# Side-chain substitutions in a minibinder against bleomycin resistance protein

The target is a bacterial bleomycin resistance protein, of a family that protects cells by sequestering the antibiotic. Its site consists mostly of loops, where aromatic rings and prolines lie among charged side chains.

Target sequence: MKLIEVIPCLRIFDEQKAREFYIEFLEFTVDWEHKFEDDFPIYMQIAKGDCHLHLTEHHGDGCPGSSLIIDMKGLEAYQQTLLSKEYKYARPGFEKTEWGTLEMAISDPFGNRLTFSERLQ

Starting binder, 92 residues: MVEEIKRELRELIAKAEYYGINSEEVERNPENVKRDIKEQVRLYFEIQGKVAELAEKGELSREEYKELKDLLVETAYAITMGNDNLWDVLSQ

All structures and binding effects described here are computed, not measured.

The binder's helix 3 runs past target Asp39, Phe13, Pro109 and Tyr89, while helix 4 meets target Arg11, Pro64, His59 and the loop around Phe40. Each variant is made from, and compared with, the best design so far, called the incumbent.

## Trp87→Ile

Binder Trp87, in helix 4, rests against target Asp39, Phe40 and Pro41. With isoleucine, computed binding goes down sharply, and the starting design stays. The variant cannot be placed reliably, perhaps because a small branched side chain cannot cover the loop as the broad indole does.

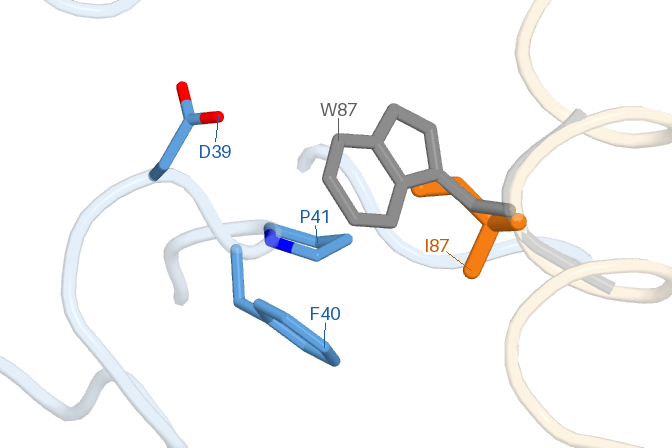
Trp87→Ile overlaid on the earlier pose, with the old side chain gray, the new one orange, and target Asp39, Phe40 and Pro41 blue. Throughout, dashed lines are the polar contacts of just the one model drawn; the text goes by what most predictions agree on, which may be fewer bonds.

## Gln40→Leu

Binder Gln40, in helix 3, has no lasting contact with the target. The variant scores level with the incumbent and is not kept. Leucine finds no partner either, which probably explains the indifference.

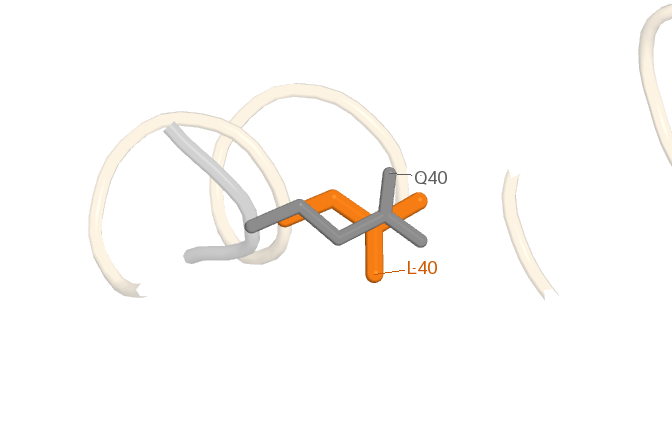
Gln40→Leu, with no target residue near enough to draw.

## Asn32→Lys/Asn83→Leu

In the binder, Asn32 of helix 3 makes no steady contact, and Asn83 of helix 4 grazes target Phe13. The pair brings a large predicted loss and is discarded. No dependable pose emerges, so contacts cannot show which substitution is responsible.

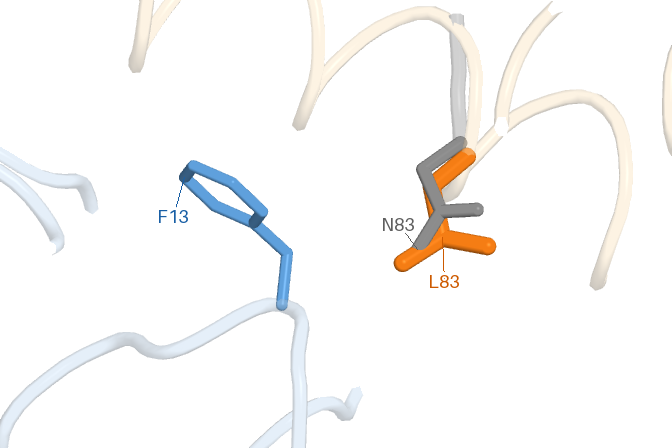
Asn83→Leu overlaid on the earlier pose, beside target Phe13.

## Gly49→Asp/Asn83→Leu

Binder Gly49, in helix 3, only brushes target Tyr89, as Asn83 does target Phe13. The modelled interface improves, and this variant becomes the incumbent.

Asp49 forms a salt bridge with target Lys88 and lies against Tyr89, with a hydrogen bond to it. Leu83 settles onto the Phe13 ring, a natural partner for a nonpolar side chain. Either substitution could supply the gain. Since Leu83 is tolerated here, the preceding loss may stem from Lys32 or from that particular combination.

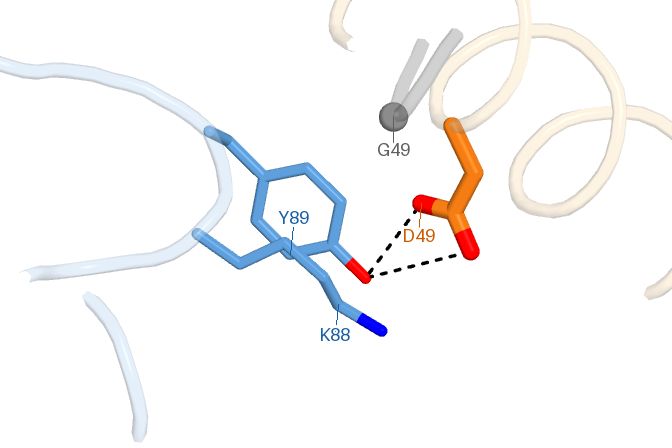
Gly49→Asp with target Lys88 and Tyr89.

## Val73→Leu

Binder Val73, in helix 4, scarcely reaches target Gly111. Computed binding goes up with leucine, which is carried forward. Leu73 meets target Pro64, suggesting that its extra length closes a gap to the nonpolar proline ring.

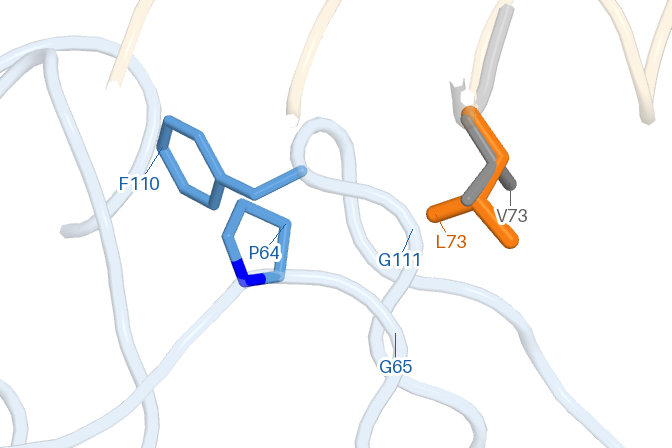
Val73→Leu with target Pro64, Gly65, Phe110 and Gly111.

## Val41→Lys

Binder Val41, in helix 3, leans on target Phe13. The lysine variant scores above the incumbent and replaces it.

Lys41 keeps that contact, hydrogen-bonds to the Phe13 backbone and lies along target Asp14, forming a salt bridge. Lysine plausibly suits this mixed surface because its hydrocarbon stem can cover the ring while its charged tip finds polar partners. The gain comes despite a lost salt bridge between binder Lys38 and target Asp39.

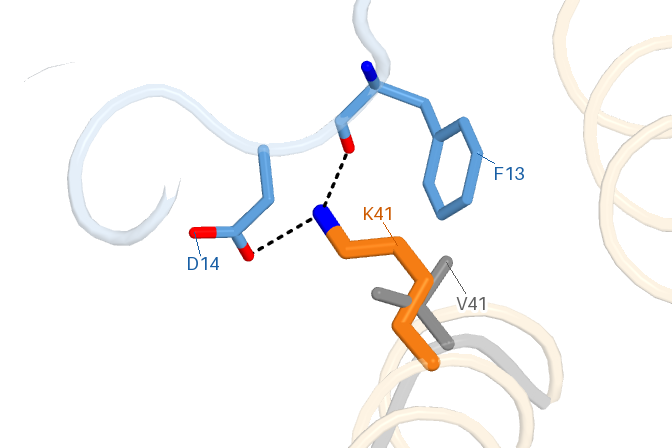
Val41→Lys with target Phe13 and Asp14.

## Lys34→Ser/Tyr44→Leu

On binder helix 3, Lys34 pairs with target Asp39, while Tyr44 sits against target Phe13 and hydrogen-bonds to the Pro109 backbone. The modelled interface deteriorates severely, so the incumbent stands.

Ser34 has no steady partner, and Leu44 hardly reaches Phe13. The binder shifts, its Phe45 leaving target Pro109 and Phe110 and its Gln48 losing a hydrogen bond to Pro109. The original residues may hold the helix in register, although their shares cannot be separated.

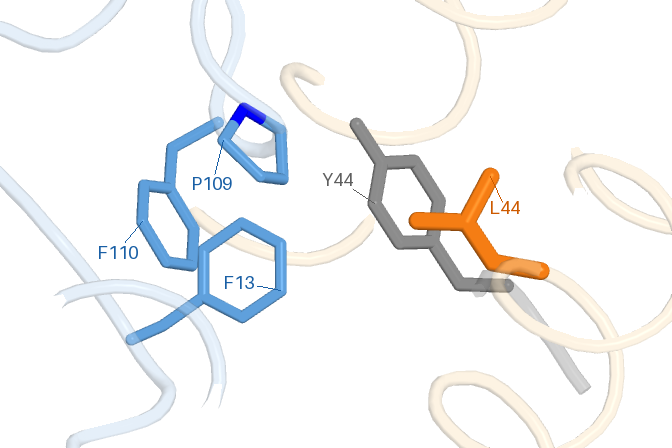
Tyr44→Leu with target Phe13, Pro109 and Phe110.

## Ala52→Arg/Glu56→Leu

Further along binder helix 3, Ala52 touches target Tyr89 and Glu56 forms a salt bridge with target Arg91. Computed binding is essentially unchanged, and neither substitution is retained. Arg52 adds a hydrogen bond to the Tyr89 backbone, while Leu56 trades the charge pair for packing against Arg91. The effects may cancel, or both may be small.

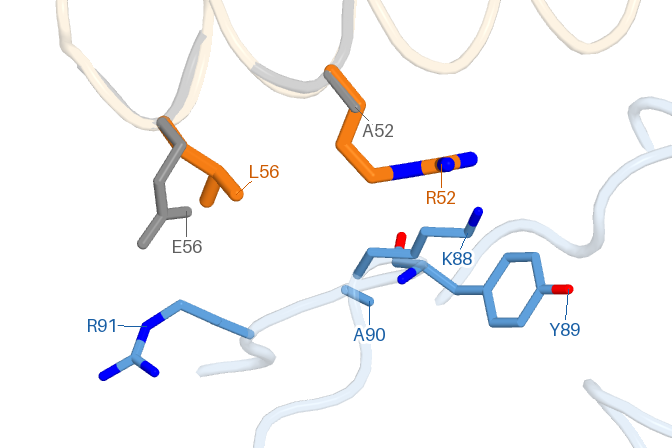
Ala52→Arg/Glu56→Leu with target Lys88, Tyr89, Ala90 and Arg91.

## Glu56→Ile

Binder Glu56, the partner of target Arg91, now changes alone. There is no clear predicted gain or loss, and glutamate stays. Ile56 lies against Arg91, so the salt bridge appears replaceable, as solvent-exposed charge pairs often are.

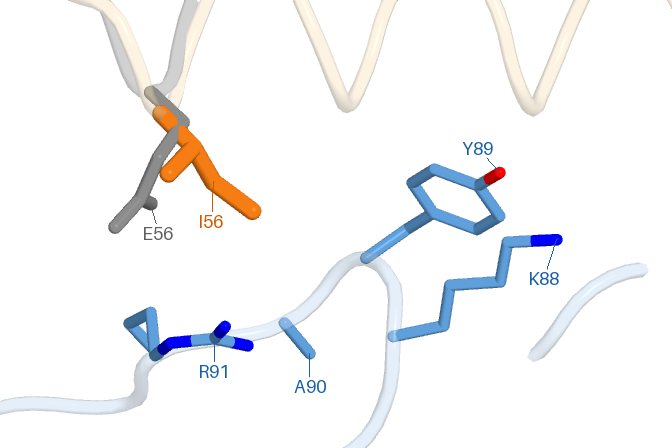
Glu56→Ile with target Lys88, Tyr89, Ala90 and Arg91.

## Lys41→Tyr

Binder Lys41 engages target Phe13 and Asp14 through packing, a hydrogen bond and a salt bridge. The tyrosine variant scores far below the incumbent and is dropped. Tyr41 retains only the packing against Phe13, and binder Leu83 loses its contact with that ring. The missing polar interactions probably account for much of the loss.

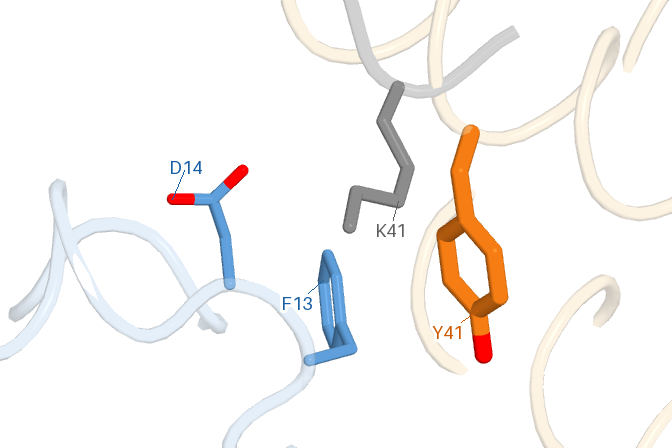
Lys41→Tyr with target Phe13 and Asp14.

## Ala52→Arg

Binder Ala52, which touches target Tyr89, is replaced on its own. The modelled interface holds steady, and alanine remains. Arg52 contacts target Lys88 and Tyr89 and hydrogen-bonds to the Lys88 backbone, but repulsion between the two positive side chains may offset any benefit.

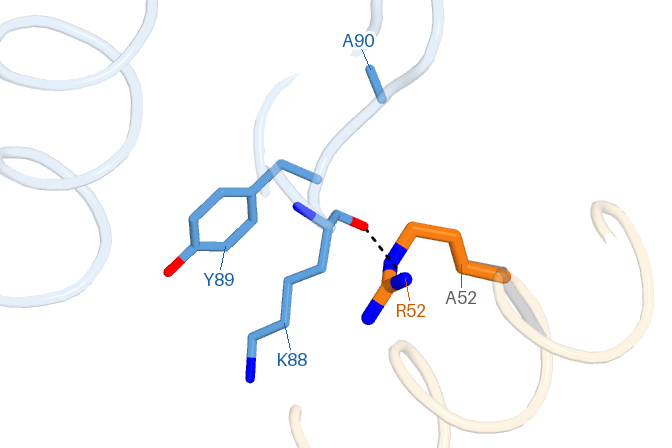
Ala52→Arg with target Lys88, Tyr89 and Ala90.

## Tyr44→Trp

Binder Tyr44 links target Phe13 to the backbone of Pro109. Tryptophan produces a large predicted loss and is not adopted. It touches both residues but makes no hydrogen bond, and the binder's Lys41, Phe45 and Gln48 each lose some packing. Aromatic character alone therefore seems insufficient: the size and hydroxyl of tyrosine probably both matter.

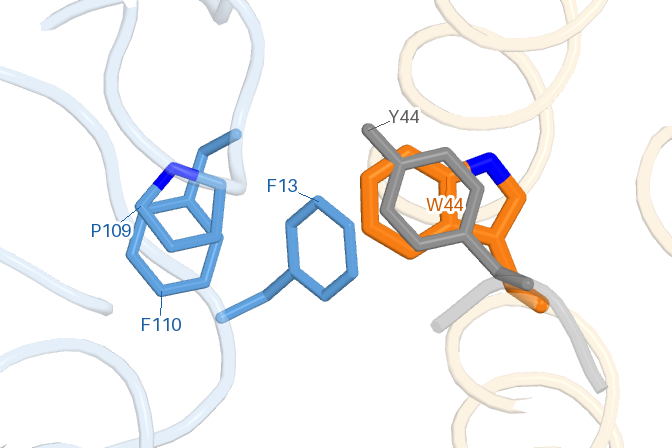
Tyr44→Trp with target Phe13, Pro109 and Phe110.

## Lys41→Trp/Gln48→Phe

Binder Lys41 holds target Phe13 and Asp14, while Gln48, also in helix 3, lies against target Tyr89 and Pro109 and hydrogen-bonds to the latter's backbone. Computed binding goes down steeply, leaving the incumbent in place. No trustworthy pose is available to inspect. Exchanging polar side chains for bulky rings plausibly breaks their bonds, but neither substitution can be singled out.

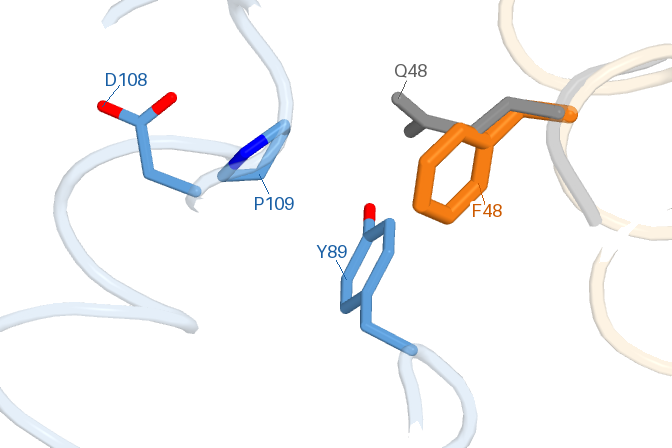
Gln48→Phe overlaid on the earlier pose, with target Tyr89, Asp108 and Pro109.

## Leu73→Phe

Binder Leu73 rests on target Pro64. With phenylalanine the modelled interface deteriorates, so leucine is kept. The ring reaches target Gly65 as well as Pro64, but binder Ala76 loses contact with Pro64, and binder Tyr77 loses its hydrogen bond to that residue's backbone. The added bulk seems to come at its neighbours' expense.

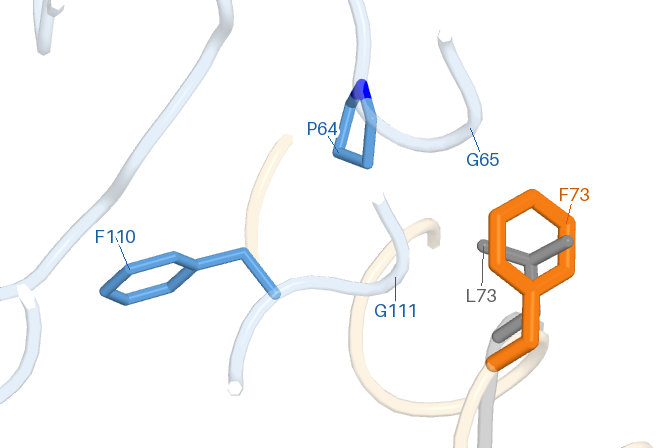
Leu73→Phe with target Pro64, Gly65, Phe110 and Gly111.

## Asp49→Tyr

In the current incumbent, binder Asp49 only skims target Tyr89. The variant scores about the same, and aspartate stays. Tyr49 lies against target Lys88 and Tyr89, while binder Tyr77 loses its hydrogen bond to the target. This tolerance hints, without proof, that Leu83 contributes to the earlier joint gain.

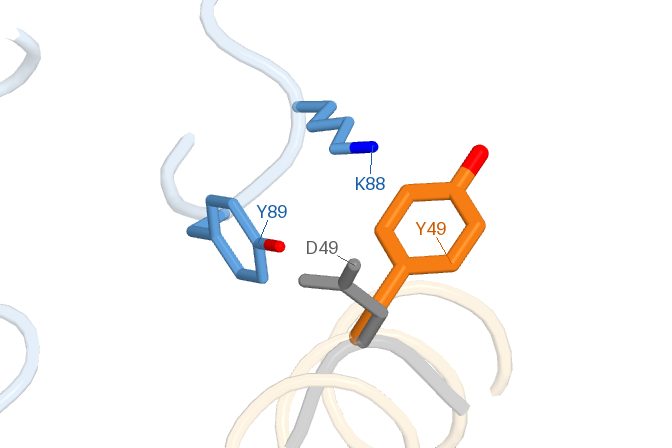
Asp49→Tyr with target Lys88 and Tyr89.

## Glu56→Lys

This substitution reverses the charge of binder Glu56, which pairs with target Arg91. Computed binding hardly moves, and the incumbent is retained. Lys56 makes only glancing contact with target Tyr87, Lys88 and Arg91, further evidence that the salt bridge contributes little.

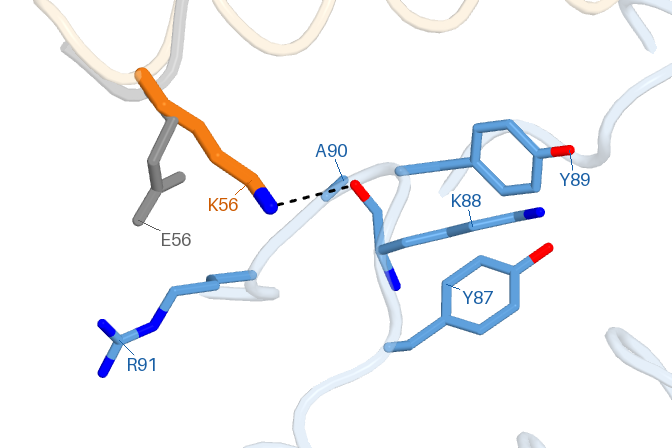
Glu56→Lys with target Tyr87, Lys88, Tyr89, Ala90 and Arg91.

## Ala76→Tyr

Binder Ala76, in helix 4, sits against target Phe13 and Pro64. A large predicted loss follows, and the variant is set aside. Tyr76 keeps both contacts, reaches target Phe110 and hydrogen-bonds to the Arg11 backbone. However, binder Leu73 and Thr80 lose their packing with Pro64, and binder Tyr77 with target Cys63. The ring probably wedges helix 4 away from this loop.

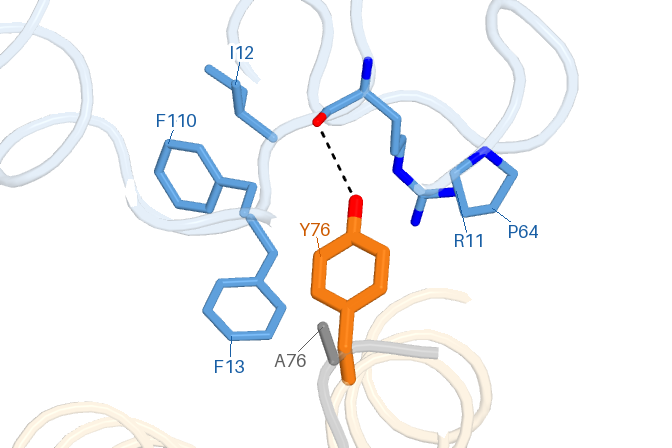
Ala76→Tyr with target Arg11, Ile12, Phe13, Pro64 and Phe110.

## Val41→Lys/Gly49→Asp/Val73→Leu/Asn83→Leu

The best design overall carries these four substitutions. It scores far above the start, and its interface is predicted with confidence.

Final sequence: MVEEIKRELRELIAKAEYYGINSEEVERNPENVKRDIKEQKRLYFEIQDKVAELAEKGELSREEYKELKDLLLETAYAITMGLDNLWDVLSQ

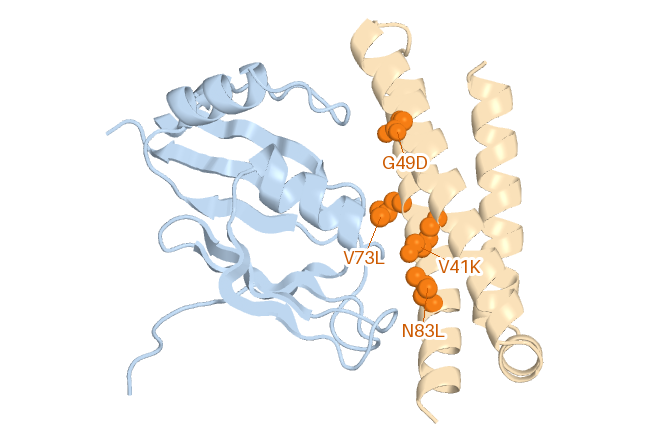
The final complex, with the target pale blue, the binder pale orange and the substituted side chains as orange spheres.

## What the target wants from a binder

The predictions favor a binder that surrounds target Phe13 and fits closely against the loops bearing Pro109 and Pro64. On binder helix 3, this means side chains that combine packing with polar bonds: lysine at 41 for target Phe13 and Asp14, and tyrosine at 44 for Phe13 and the Pro109 backbone. Binder Phe45 and Gln48 complete this patch, although neither is tested alone.

On binder helix 4, size appears decisive. The predictions favor leucine at 73 over valine or phenylalanine, a small residue at 76, and the broad ring of tryptophan at 87. Leucine at 83 also meets target Phe13, but its individual contribution is unresolved.

Binder positions 40, 49, 52 and 56 tolerate the replacements tried, with no gain attributable to any of them alone. The predictions argue against removing the polar groups at 41 and 44, shrinking 87, or adding bulk at 73 and 76, where new contacts come at the cost of those made by neighbouring residues.